# Mutating a nanobody against a DUF3240 domain-containing protein

The target, a DUF3240 domain-containing protein from Fusobacteriales: MYFMFLKIIDIDYKDDIFLALESVEIDKASYVEGNNLDSILRDEMPIFKGFFKTEEDKSKKVILITALVKEKKQIDDFINILKEADIDIENDDIIRVVAWKVDYIFDKIEKS

The starting binder, a nanobody numbered sequentially along its chain: EVQLVESGGGLVQAGGSLRLSCVASGITQNTGRMAWYRQPPGNERDWVATILAYVIRYADSVKGRFTVSRDNAKNTLYLQMNSLEPEDTATYYCWDERRKIWGQGTLVTVSS

The site is largely helical, with acidic target residues (D15, D16, E22, E84, D86) alongside nonpolar ones (L19, I81, A85). The binder's CDR2 loop lays L52, A53, Y54 and V55 across it, while R57 forms a salt bridge with target E22. In CDR1, T31 rests on target A85 and R33 pairs with target D15 and D16. In CDR3, R98 hydrogen-bonds to the backbone of target A85.

All structures and outcomes here are computed, not measured. Every mutation is in the binder, and each mutant is compared with its parent, the best design so far.

## Y to H at position 54

Problem: Is predicted complex formation favoured or disfavoured by Y to H at position 54?

Solution: Favoured. The CDR2 tyrosine lies against target I81 and E84. Histidine keeps the I81 contact and hydrogen-bonds to E84, so its smaller, polar ring may better suit this boundary between nonpolar and acidic surface. This mutant becomes the parent.

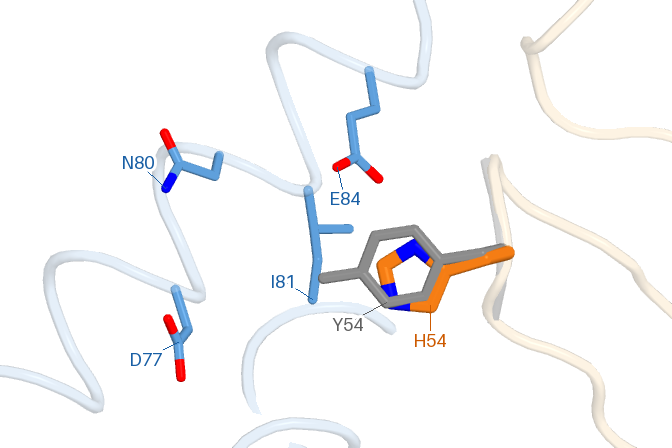
Y to H at position 54, with the old side chain gray, the new one orange, and target D77, N80, I81 and E84 blue. Dashes in these pictures mark polar contacts in a single prediction; the discussion ignores those that don't recur across predictions.

## R to G at position 57

Problem: Which direction does predicted binding move with R to G at position 57?

Solution: Sharply downward. Glycine has no side chain to replace the salt bridge to target E22, and no reliable binding arrangement emerges. Losing that charge pair is a likely cause, perhaps along with a looser CDR2 backbone.

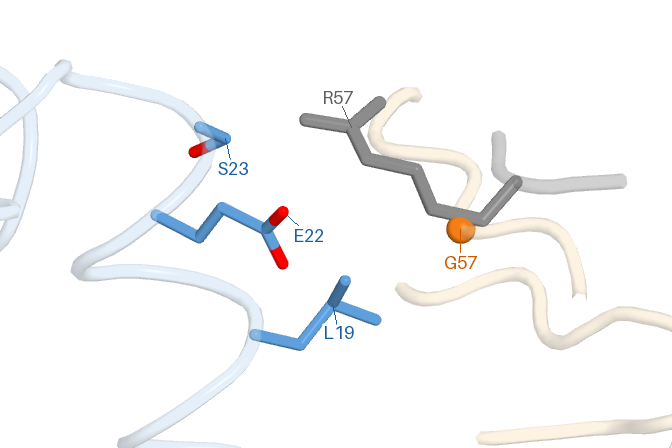
R to G at position 57, beside target L19, E22 and S23.

## L to D at position 52

Problem: Say we put L to D at position 52 into the binder. Gain, loss, or no real change in predicted binding?

Solution: A large loss. Leucine nestles against target D16, L19 and A85, whereas the mutant cannot be placed with confidence. Aspartate probably fits the nonpolar residues poorly and repels D16.

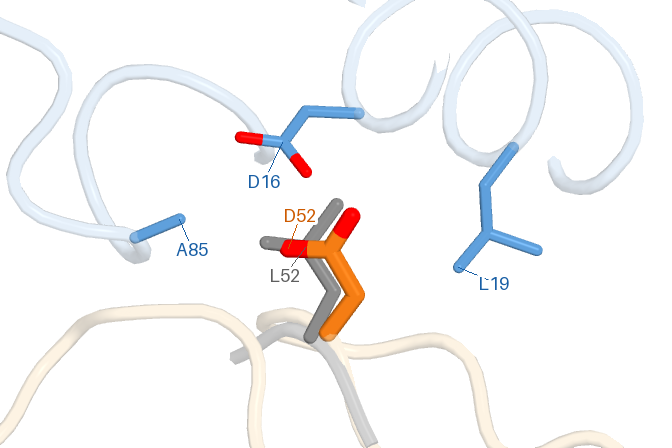
L to D at position 52, overlaid on the parent's pose with target D16, L19 and A85.

## R to W at position 57

Problem: With R to W at position 57, is the binder expected to hold the target more firmly?

Solution: No, about as firmly as before. Tryptophan trades the salt bridge for a hydrogen bond to target E22 and leans on target L19. Meanwhile, binder L52 and V55 lose L19, and binder R33 loses its packing against target D16. These changes seem to cancel, and the parent keeps R57.

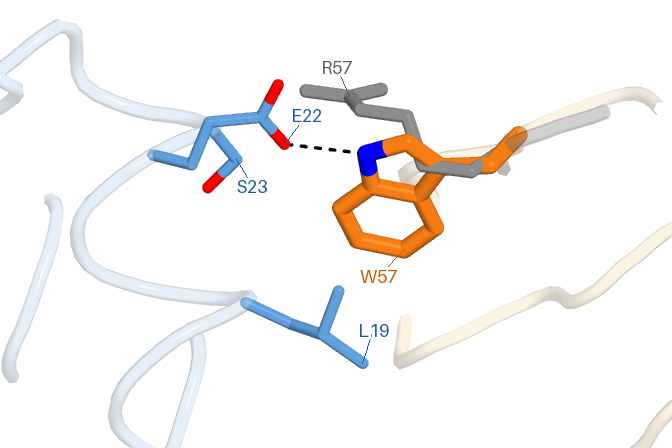
R to W at position 57, beside target L19, E22 and S23.

## G to E at position 32 and R to T at position 57

Problem: Is modelled complex formation favoured or disfavoured by G to E at position 32 with R to T at position 57?

Solution: Strongly disfavoured. In the parent, G32 of CDR1 grazes target A85 and R57 pairs with target E22. The mutant has no dependable placement. Threonine may be too short to reach E22, and glutamate brings negative charge toward an acidic site, but their effects cannot be separated.

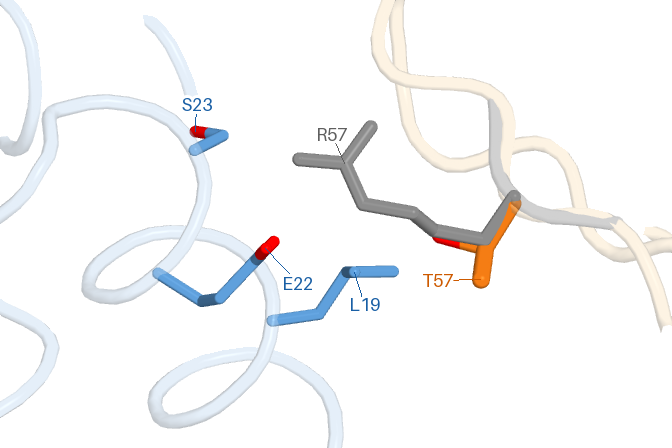
R to T at position 57, overlaid on the parent's pose with target L19, E22 and S23.

## L to S at position 52

Problem: Which way does computed binding move with L to S at position 52?

Solution: Far downward. Leucine's contacts with target D16, L19 and A85 give way to an uncertain interface. Because neutral serine fares badly, as aspartate does, the position probably needs nonpolar bulk as well as freedom from charge repulsion.

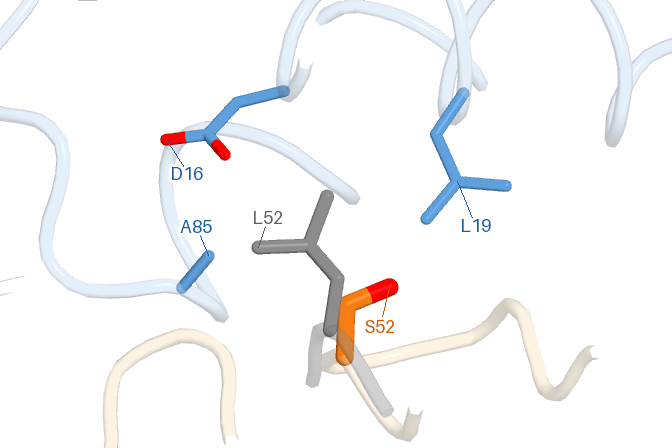
L to S at position 52, overlaid on the parent's pose with target D16, L19 and A85.

## G to T at position 32 and R to F at position 57

Problem: Say we combine G to T at position 32 with R to F at position 57. Gain, loss, or no real change in predicted binding?

Solution: A heavy loss, with no convincing complex. Phenylalanine has neither arginine's charge nor tryptophan's hydrogen-bond donor to offer target E22, while threonine may crowd the spot where glycine skims target A85. Either mutation could be responsible.

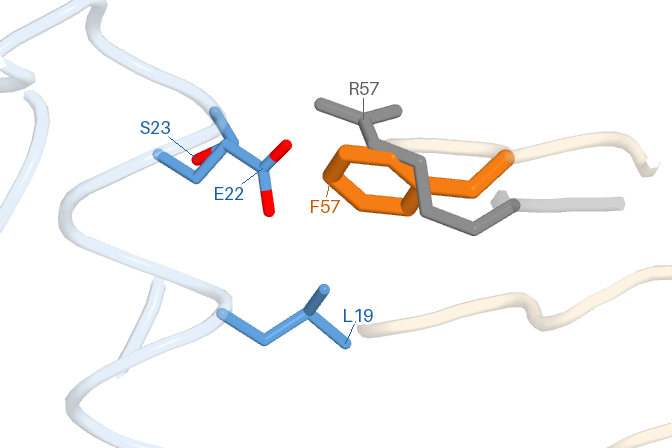
R to F at position 57, beside target L19, E22 and S23.

## T to S at position 31 and L to N at position 52

Problem: Given T to S at position 31 and L to N at position 52, is the binder predicted to hold on more firmly?

Solution: No, much less firmly. In the current parent, T31 hydrogen-bonds to the backbone of target E84 and L52 covers target D16, L19 and A85. The mutant docks differently: S31 makes no consistent contact, and N52 hydrogen-bonds to target D10 and D12, also resting on D12. The new bonds apparently cannot replace the original fit, though neither mutation is tested alone.

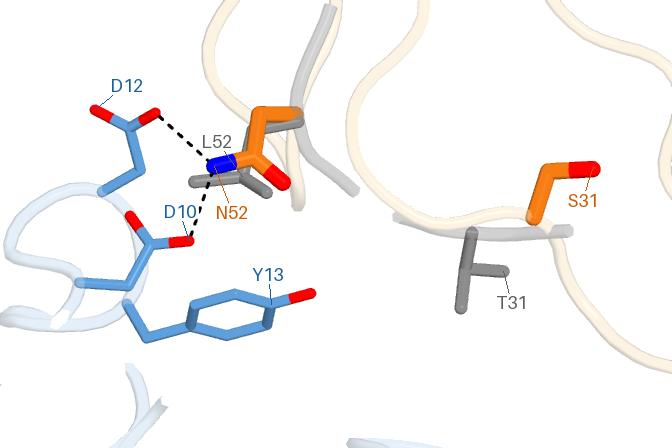
L to N at position 52 and T to S at position 31, with the parent overlaid on the new pose near target D10, D12 and Y13.

## G to D at position 32

Problem: Does G to D at position 32 favour or disfavour predicted complex formation?

Solution: It strongly disfavours it. Glycine only brushes target A85, yet the mutant finds no trustworthy position. That faint contact does not explain the result. Crowding, backbone strain or repulsion from target E84 might.

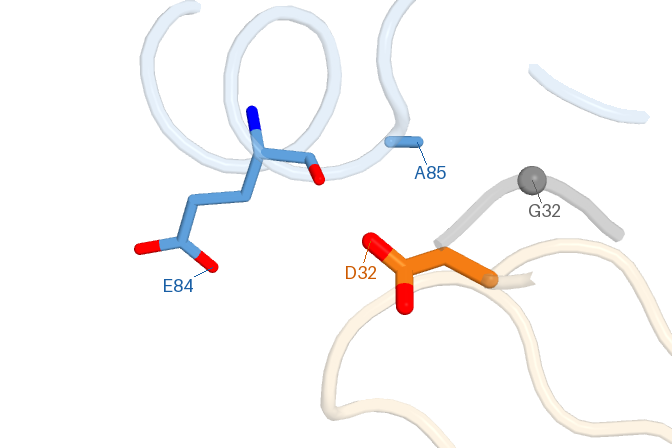
G to D at position 32, overlaid on the parent's pose with target E84 and A85.

## T to M at position 31 and H to M at position 54

Problem: Where does modelled binding go with T to M at position 31 and H to M at position 54?

Solution: Steeply downward. Both parent residues hydrogen-bond to target E84, and H54 also touches target I81. The mutant's placement is unresolved. Methionine side chains cannot donate such bonds, a plausible explanation, although each mutation's share is unknown.

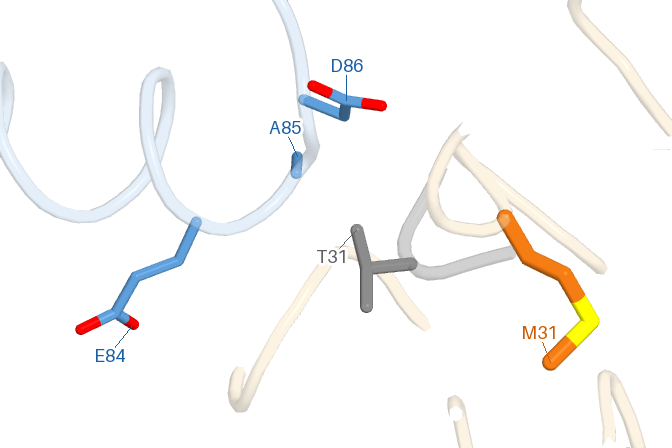
T to M at position 31, beside target E84, A85 and D86.

## G to I at position 32 and H to K at position 54

Problem: Suppose we introduce G to I at position 32 and H to K at position 54. Gain, loss, or no real change in computed binding?

Solution: A large loss, leaving no well-defined interface. Isoleucine may be too bulky for glycine's place near target A85. Flexible lysine, despite its complementary charge, may not reproduce histidine's fit against target I81 and E84, but this pair cannot show how it would fare alone.

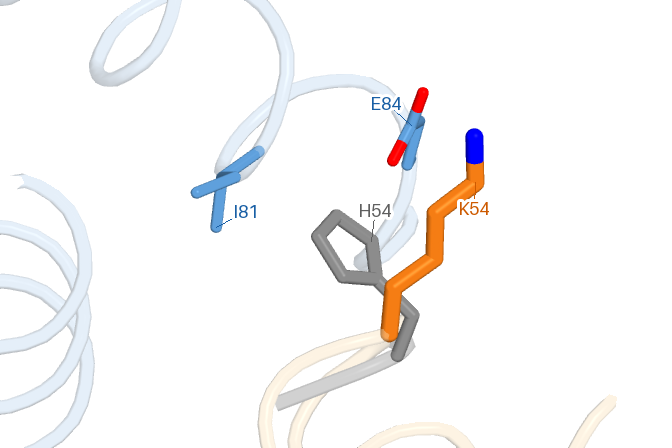
H to K at position 54, beside target I81 and E84.

## R to Y at position 57

Problem: Would R to Y at position 57 give a firmer predicted hold on the target?

Solution: No, a less firm one. Tyrosine gives up the salt bridge to target E22, instead lying on target L19 and hydrogen-bonding to its backbone. Binder L52 and V55 lose L19, and L52 picks up target A20. Tryptophan likewise takes over L19 but still bonds to E22, suggesting that E22 makes the difference.

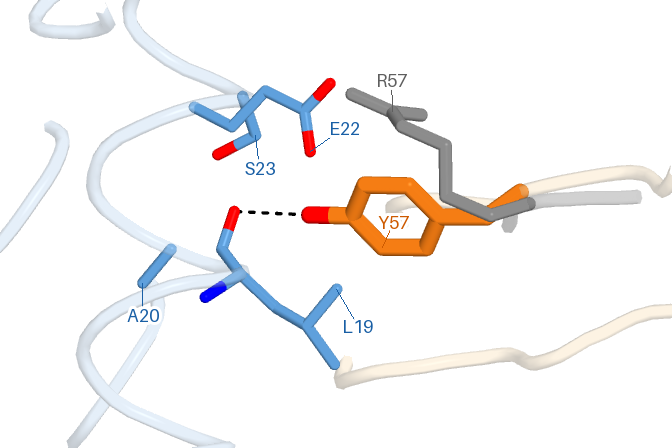
R to Y at position 57, beside target L19, A20, E22 and S23.

## T to N at position 31

Problem: Is computed complex formation favoured or disfavoured by T to N at position 31?

Solution: Favoured. Asparagine keeps threonine's hydrogen bond to the backbone of target E84 and adds packing against target A85. Its amide reaches farther than threonine's hydroxyl, which may let this CDR1 residue do both at once. N31 joins H54 in the parent.

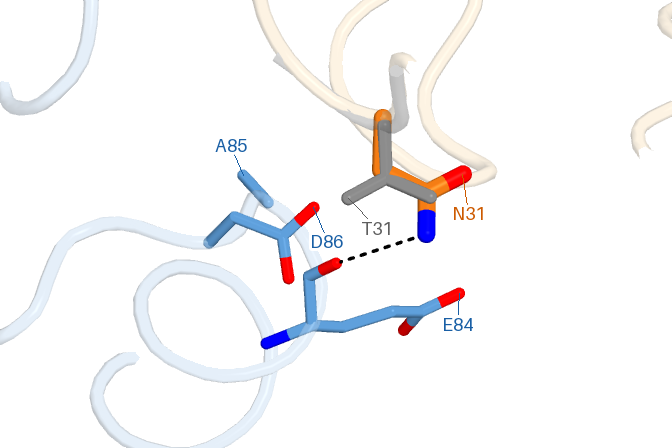
T to N at position 31, beside target E84, A85 and D86.

## A to M at position 53

Problem: Which direction does predicted binding take with A to M at position 53?

Solution: Sharply downward. This CDR2 alanine tucks against target E84 and A85, and the mutant yields no reliable complex. A space that suits a methyl group probably cannot hold methionine's long side chain.

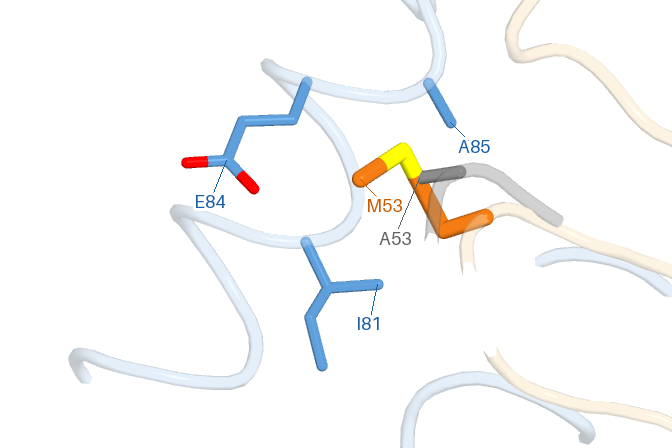
A to M at position 53, beside target I81, E84 and A85.

## A to L at position 53 and R to S at position 57

Problem: Say we pair A to L at position 53 with R to S at position 57. Gain, loss, or no real change in modelled binding?

Solution: A large loss, and the docking becomes uncertain. Leucine may crowd target E84 and A85 where alanine fits. Serine replaces an arginine that now touches target S23 besides pairing with E22. Earlier single mutations at both positions make either a plausible cause.

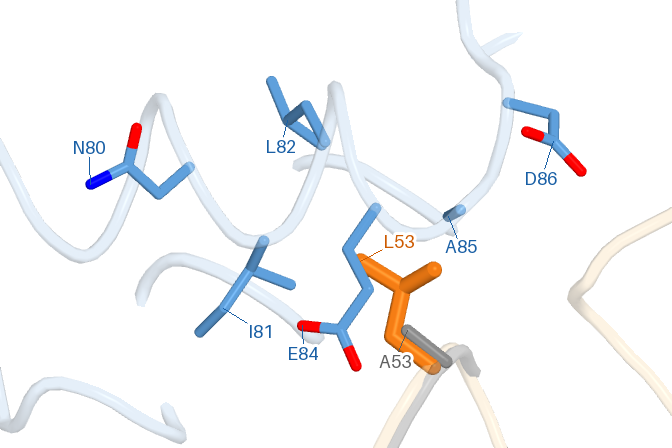
A to L at position 53, overlaid on the parent's pose near target I81, E84, A85 and their neighbours.

## N to H at position 30 and E to N at position 97

Problem: With N to H at position 30 and E to N at position 97, is the binder expected to hold on more firmly?

Solution: Yes, more firmly. Neither original residue contacts the target consistently, while H30 in CDR1 just grazes target D86 and N97 in CDR3 brushes target D16. Binder R98 gains packing against D86 and a hydrogen bond to its backbone, though binder R33 loses its packing against D16. The benefit may come through R98 or from removing a negative charge near an acidic surface. Neither mutation can be credited alone, and both are carried forward.

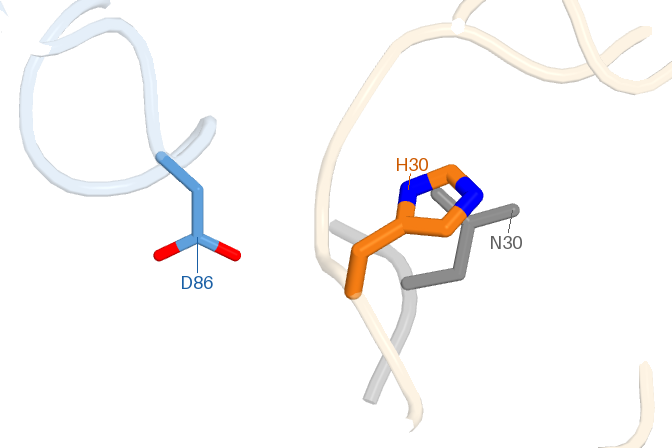
N to H at position 30, beside target D86.

## The resulting design and its interface

The best design overall carries H30, N31, H54 and N97. It is predicted to bind far better than the starting nanobody, with a confidently modelled interface.

Its sequence: EVQLVESGGGLVQAGGSLRLSCVASGITQHNGRMAWYRQPPGNERDWVATILAHVIRYADSVKGRFTVSRDNAKNTLYLQMNSLEPEDTATYYCWDNRRKIWGQGTLVTVSS

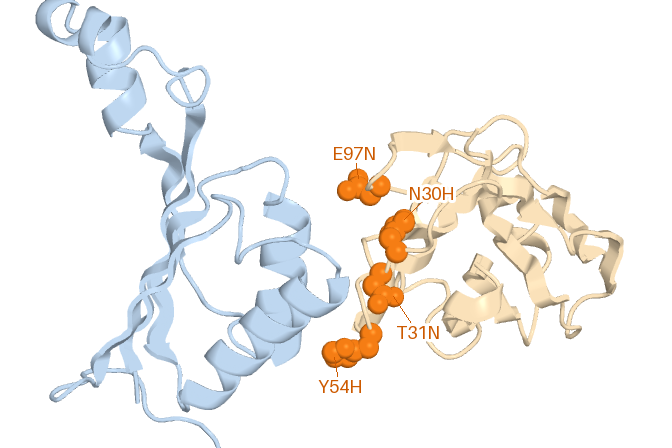
The whole final complex, with the target pale blue, the binder pale orange and side chains that differ from the start as orange spheres.

The predictions favour a snug nonpolar centre in the binder's CDR2: leucine at 52 against target L19 and A85, a small alanine at 53, and V55 (never varied) against target L19, S23 and I81.

Around that centre, they favour hydrogen-bond donors and positive charge. Binder H54 and N31 engage target E84, with N31 also bonding through backbone to target D86. Position 57 appears to need a partner for target E22, either arginine or, about equally, tryptophan. Binder R33 pairs with target D16, and binder R98 bonds to the backbone of target A85 and D86, though neither is tested by mutation. At the binder's rim, H30 and N97 help as a pair.

The predictions argue against small polar or acidic residues at 52, added bulk at 53, and side chains at 57 that abandon target E22. They also favour keeping glycine at 32, although only aspartate is tested there alone.